The starting design is a 75-residue minibinder that lays a strand and a helix against a VOC family protein from a Clostridiales bacterium. All complexes described here are computer models, and the binding outcomes are predicted from them, not measured.

Target sequence: MLKGLHHIAILASDRAETLAFYEALGFVVTENHVRAERKDEIIFMEQAGVVLELFISAGNPPRVSFPEAYGLRHVAFRVEDASAAREVLIRKGYAPQELRHDTFTGDAMFFVMDPDGLPIEIHE

Starting binder: MEEIIREVEKNKRFDITIKVPKEDVKRVKEEYYEVAEEVAKENPKNLVSNVFRVTDTEDEDTVKLRITIRLLELR

The binder's second strand pairs with a target strand, with Val48, Asn50 and Phe52 making backbone hydrogen bonds to target Val34, Asn32 and Thr30, respectively. Alongside it, the binder's second helix meets both nonpolar and charged side chains, including target Arg15, Glu23 and Glu41.

What happens with P44N and N50K together? Binder Pro44, in a loop, rests on target Glu37 and shares a backbone hydrogen bond with it, while Asn50 bonds to target Asn32 through both backbone and side chain.

Prediction: The pair is predicted to weaken binding greatly. No reliable bound arrangement emerges. Losing proline's rigidity or asparagine's short polar side chain could be responsible, and the starting design remains the running best.

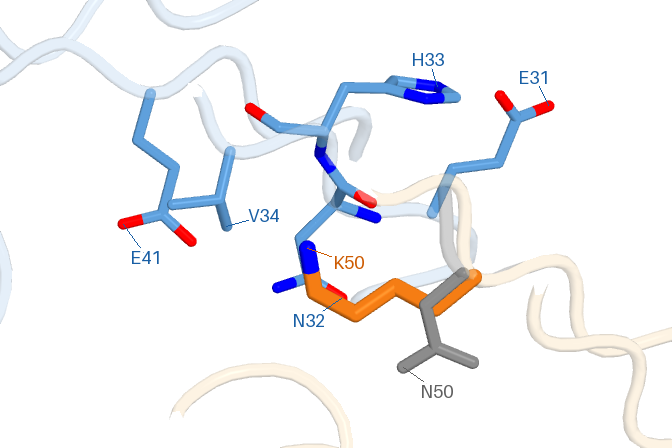
N50K laid onto the earlier design's pose, with the old side chain gray, the new one orange, and target residues including Asn32 and Val34 blue. The close-ups each come from a single predicted structure, whose polar contacts are dashed; the text follows the consensus of the predictions, so the two can differ.

How do K29R and F52H fare? On the binder's helix, Lys29 hydrogen-bonds to the backbone of target Val29, and on its strand, Phe52 lies against target Thr30.

Prediction: This variant is predicted to weaken binding. Arg29 and His52 preserve the hydrogen bonds, but the packing on Thr30 goes, as do the links from binder Lys26 to target Glu23 and binder Tyr33 to target Glu41. The smaller, more polar histidine may cover the target strand less well, though either mutation could contribute.

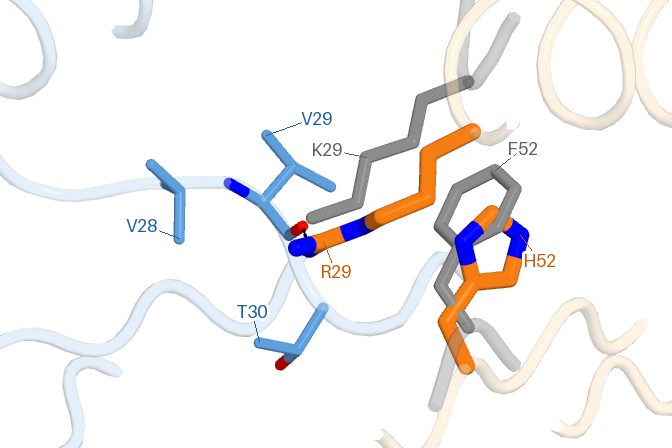
K29R and F52H beside target Val28, Val29 and Thr30.

What about V51T alone? Binder Val51 touches target Glu31 from the paired strand, and threonine swaps one of its methyl groups for a hydroxyl.

Prediction: The swap is predicted to weaken binding sharply. Thr51 still touches Glu31, while binder Tyr33 gains contact with target Val29 and loses its hydrogen bonds to target Arg15 and Glu41. The helix may settle differently, but the local contacts do not explain so large an effect.

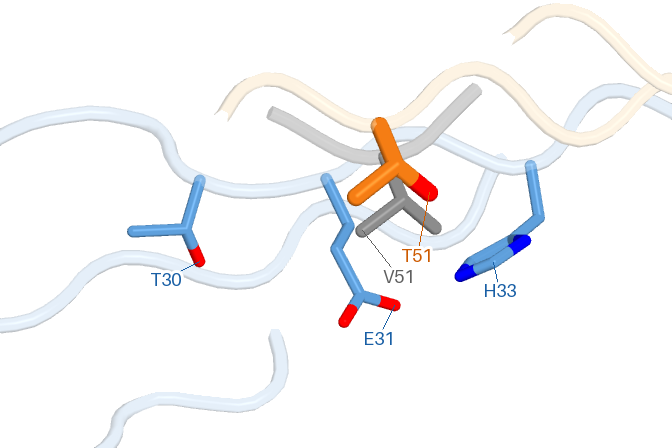
V51T with target Thr30, Glu31 and His33.

What follows from K29E with P44T? The first reverses the charge of the binder lysine that bonds to target Val29, and the second replaces the proline resting on target Glu37.

Prediction: Binding is predicted to weaken greatly, and the binder cannot be placed with confidence. Glutamate cannot donate lysine's hydrogen bond, and threonine may loosen the loop, so both are plausible causes.

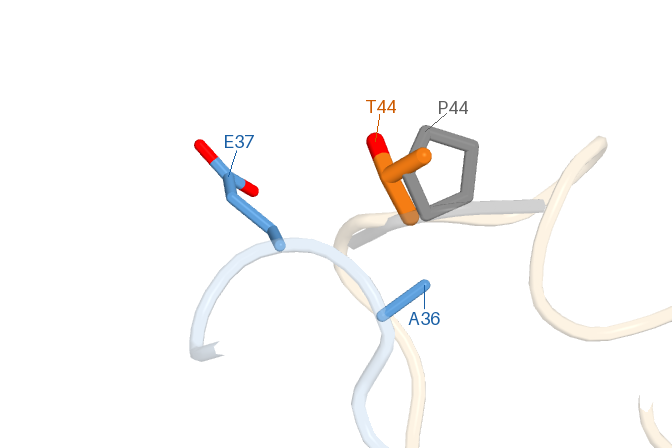
P44T near target Ala36 and Glu37.

How does the helix respond to K26V and E37D? Binder Lys26 forms a salt bridge with target Glu23. Binder Glu37 forms another with target Arg15, while lying near the like charge of target Glu41.

Prediction: These mutations are predicted to weaken binding substantially. Neither new residue keeps a stable contact, and binder Tyr33 lets go of target Arg15 and Glu41 while meeting target Val29. Valine has no charge to offer, and aspartate is probably too short to reach its partner.

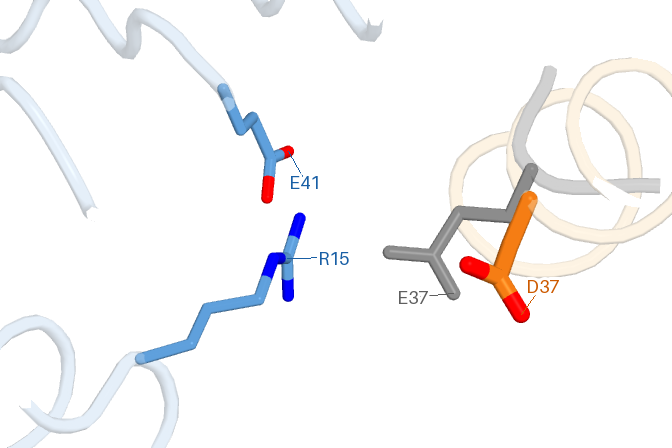
E37D with target Arg15 and Glu41.

What if K29R and N50K are combined? The original binder residues hydrogen-bond to the backbone of target Val29 and to target Asn32, respectively.

Prediction: The combination is predicted to weaken binding severely, leaving no dependable model of the complex. Both variants containing N50K behave this way, suggesting that a long, charged lysine fits poorly opposite Asn32, although it is never tested alone.

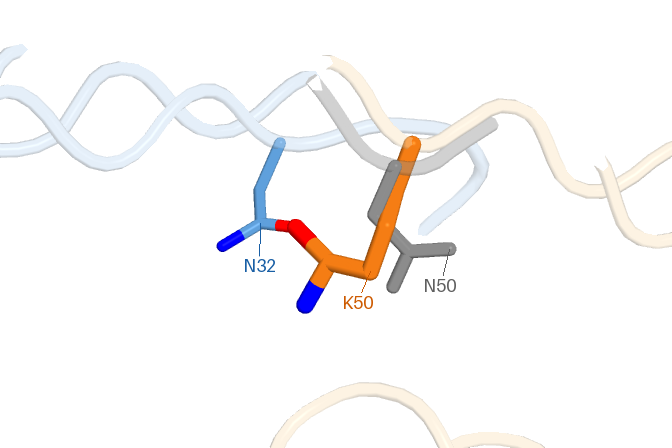
N50K beside target Asn32.

What does L74D do? Binder Leu74 sits in a loop at the end of the chain, leaning on target Arg35.

Prediction: L74D is predicted to strengthen binding, and this variant becomes the running best. Asp74 contacts target Arg35 and Arg38 and forms salt bridges with both, while binder Tyr33 picks up contact with target Val29. A small polar residue probably suits this charged patch better than an oily leucine.

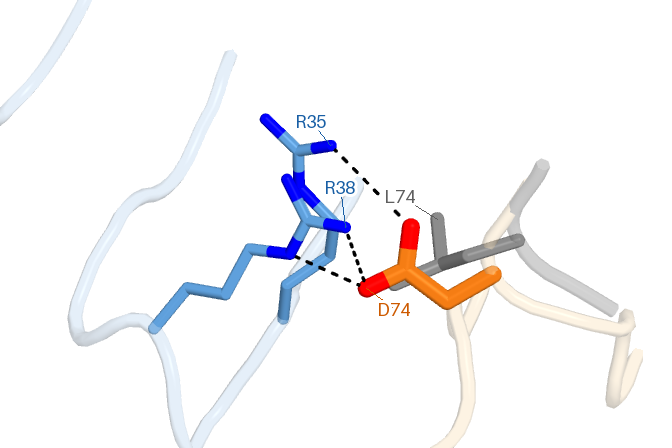
L74D with target Arg35 and Arg38.

With Asp74 carried forward, what comes of K45L and F52H? Binder Lys45 lies against target Glu37 from the loop, and Phe52 covers target Thr30.

Prediction: Together they are predicted to weaken binding greatly. Leu45 maintains the loop contact, but His52 again keeps only the backbone bond, and binder Tyr33 loses contacts with target Arg15 and Glu41. The repeated loss of packing casts suspicion on histidine without isolating it.

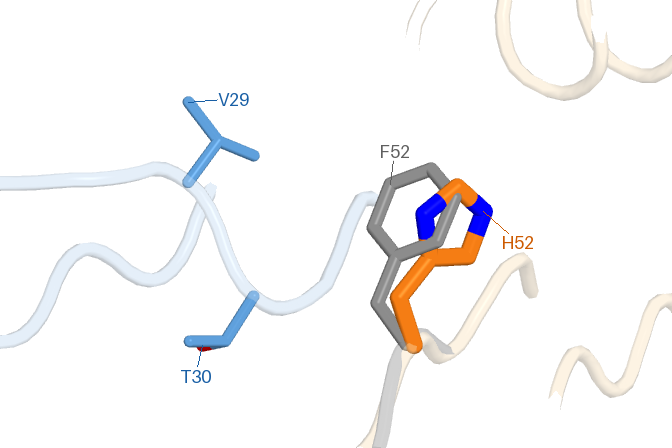
F52H beside target Val29 and Thr30.

How does the interface take A40V and S49V? Binder Ala40, on the helix, touches target Val34, and Ser49, on the strand, hydrogen-bonds to target His33.

Prediction: The two valines are predicted to weaken binding markedly, with no trustworthy placement of the binder. Val40 may crowd a space suited to alanine, and Val49 lacks serine's hydrogen-bonding hydroxyl. Their effects cannot be separated.

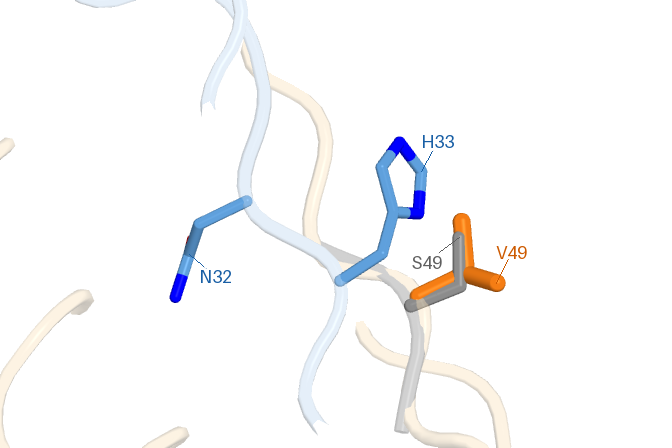
S49V laid onto the earlier design's pose, with target Asn32 and His33.

What about Y33Q with A36Y, which moves a tyrosine one turn along the binder's helix? Tyr33 currently contacts target Arg15, Val29 and Asn32 and bonds to target Glu41, whereas Ala36 only grazes Asn32.

Prediction: The move is predicted to weaken binding greatly. Gln33 bonds to Asn32, and Tyr36 lies against target Asn32, Val34 and Glu41, bonding to Glu41 and the His33 backbone. However, binder Ala40 loses Val34 and binder Asn50 loses its side-chain bond to Asn32. The new contacts may displace more useful ones.

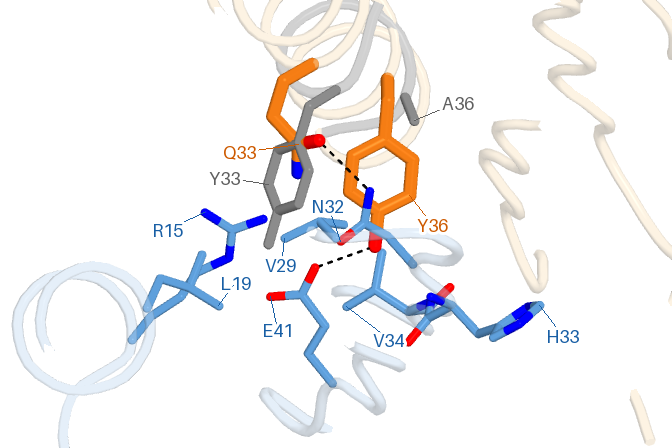
Y33Q and A36Y among target Arg15, Val29, Asn32, His33, Val34 and Glu41.

What results from I4V and Y33M? Binder Ile4, in the first helix, has no lasting contact with the target, while Tyr33 spans target Arg15, Val29, Asn32 and Glu41.

Prediction: This pair is predicted to strengthen binding, and both mutations join the running best. Val4 still makes no regular contact. Met33 nestles against Val29 and Asn32 without the bond to Glu41, and binder Glu30 now lies near the like charge of target Glu23. Flexible, nonpolar methionine may fit better than a rigid ring, though an indirect contribution from Val4 remains possible.

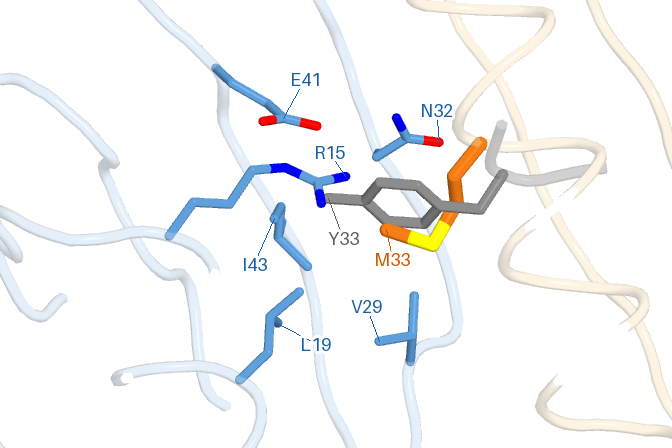
Y33M among target Arg15, Leu19, Val29, Asn32, Glu41 and Ile43.

What is the effect of V51K, which puts a positive charge where binder Val51 touches target Glu31?

Prediction: Binding is predicted to stay about the same, so valine is retained. Lys51 rests against Glu31 without forming a salt bridge. Its hydrocarbon stem may stand in for valine in a way that threonine, tried in an earlier background, does not.

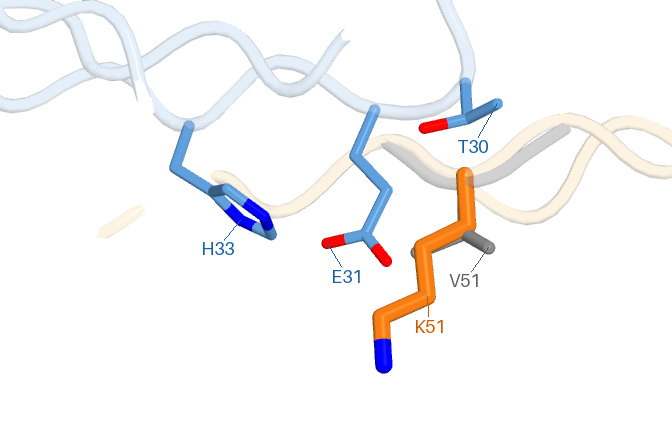
V51K with target Thr30, Glu31 and His33.

And D74S? In the running best, binder Asp74 contacts target Arg35 and Arg38, with a salt bridge to the latter.

Prediction: Serine is predicted to leave binding essentially unchanged, and Asp74 stays. Ser74 only brushes Arg35, so the salt bridge appears dispensable. The earlier gain may owe more to replacing leucine with something small and polar than to pairing charges.

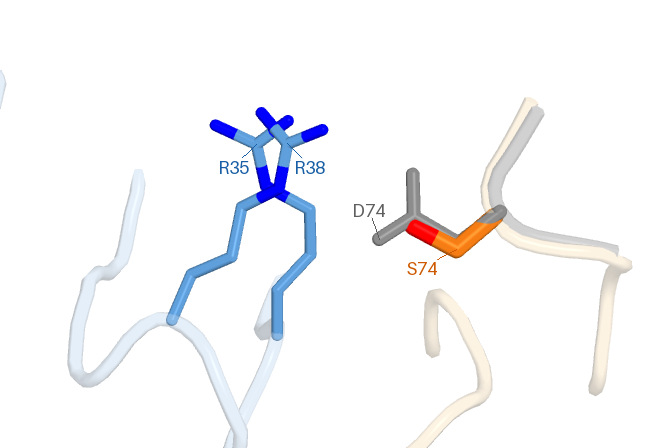
D74S beside target Arg35 and Arg38.

How do M33F and A36L affect the helix face? Binder Met33 sits against target Val29 and Asn32, and Ala36 scarcely reaches Asn32.

Prediction: They are predicted to weaken binding drastically, and no convincing complex forms in the model. Added bulk may hold the helix away from the target. Both variants that enlarge Ala36 fare badly, but both also alter position 33.

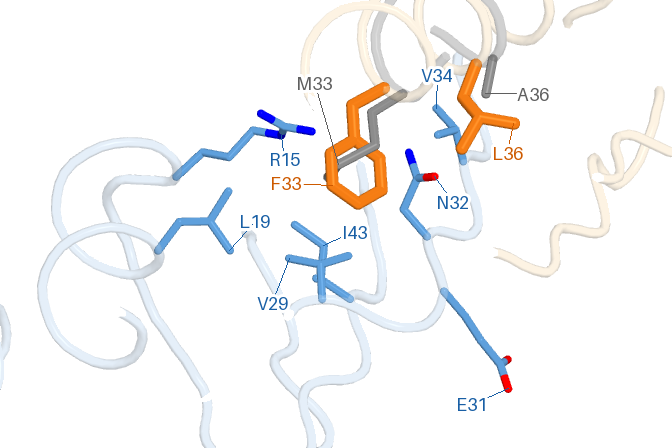
M33F and A36L laid onto the earlier design's pose, near target Val29, Asn32, Val34 and Ile43.

What happens with E37H and F52Y? Binder Glu37 still lies between the opposite charge of target Arg15 and the like charge of target Glu41, while Phe52 now covers target Val29 and Thr30.

Prediction: Little change in binding is predicted, and neither mutation is kept. His37 hydrogen-bonds to Arg15 and Glu41 and touches target Val34, perhaps making up for the lost salt bridge. Tyr52 reproduces the contacts of phenylalanine.

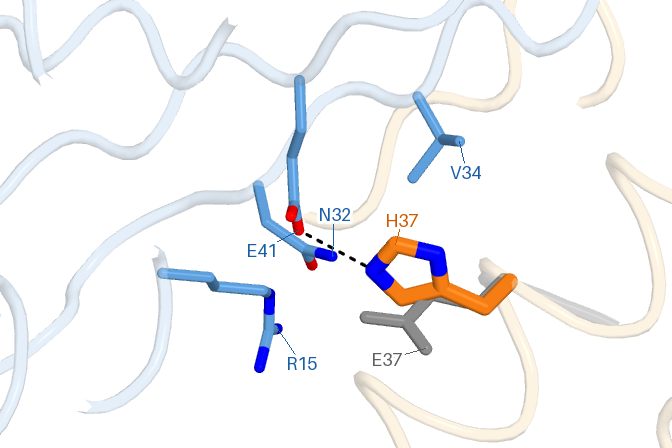
E37H with target Arg15, Asn32, Val34 and Glu41.

What of E37R with L47I? The first reverses the binder's charge beside target Arg15 and Glu41. The second reshapes a strand residue that touches target His33 and Arg35.

Prediction: This variant is predicted to strengthen binding and becomes the running best. Arg37 forms a salt bridge with Glu41 and lies against both it and Arg15, despite the latter's positive charge. Ile47 keeps only Arg35. Binder Met33 gains a backbone hydrogen bond to target Asn32, while target Glu37 loses packing with binder Pro44 and Lys45 and lies near binder Asp74. Arginine's reach and packing may outweigh the repulsion, though Ile47 could share the credit.

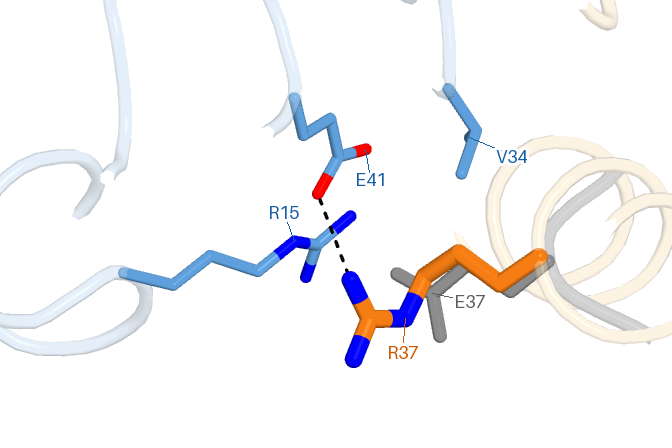
E37R with target Arg15, Val34 and Glu41.

What does F52M do, replacing the binder ring that covers target Val29 and Thr30 with a flexible chain?

Prediction: Binding is predicted to hold roughly steady, and Phe52 remains. Met52 loses Val29 but keeps both the packing and the backbone bond with Thr30, and binder Arg75 gains a backbone hydrogen bond to target Arg38. Covering Thr30 seems to matter more than having a ring.

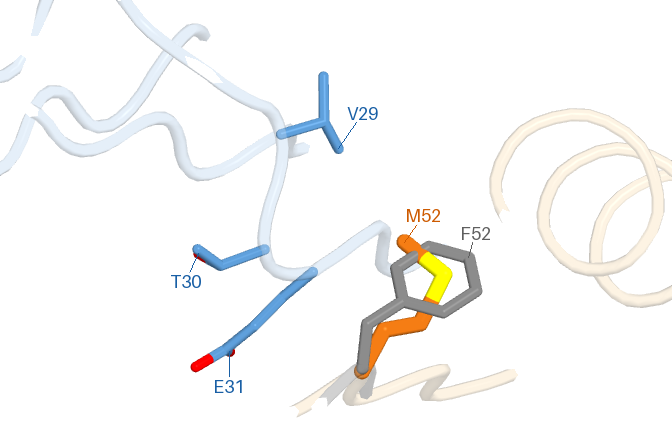
F52M beside target Val29, Thr30 and Glu31.

The best design overall carries I4V, Y33M, E37R, L47I and L74D. Its interface is modelled with confidence, and together these mutations are predicted to strengthen binding greatly over the start.

Final binder: MEEVIREVEKNKRFDITIKVPKEDVKRVKEEYMEVAREVAKENPKNIVSNVFRVTDTEDEDTVKLRITIRLLEDR

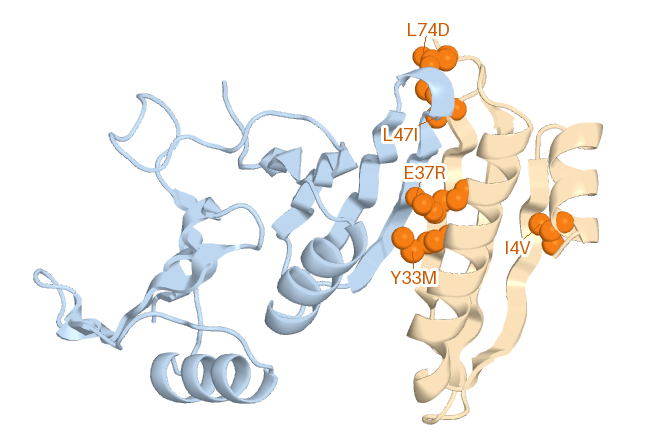
The whole final complex, with the target pale blue, the binder pale orange and side chains that differ from the start as orange spheres.

For this target, the predictions favor a binder strand whose positions 48, 50 and 52 pair with the backbone of target Val34, Asn32 and Thr30. Binder Ser49 and Asn50 add short polar links, position 51 accepts valine or lysine, and position 52 suits a side chain that covers Thr30, such as phenylalanine, tyrosine or methionine.

On the binder's helix, they favor flexible, nonpolar Met33 against target Val29, Asn32 and Ile43, and long Arg37 reaching target Glu41, although each arrives with a second mutation. Binder Lys26 and Lys29 keep their bonds to target Glu23 and Val29, Pro44 keeps the loop's backbone bond to target Glu37, and position 74 prefers a small polar residue beside the target's arginines.

The predictions argue against threonine at binder position 51. Less certainly, because the evidence comes from paired mutations, they also argue against lysine at 50, histidine at 52, valine at 49, extra bulk at 36 or 40, shorter side chains at 26 or 37, and replacing Pro44.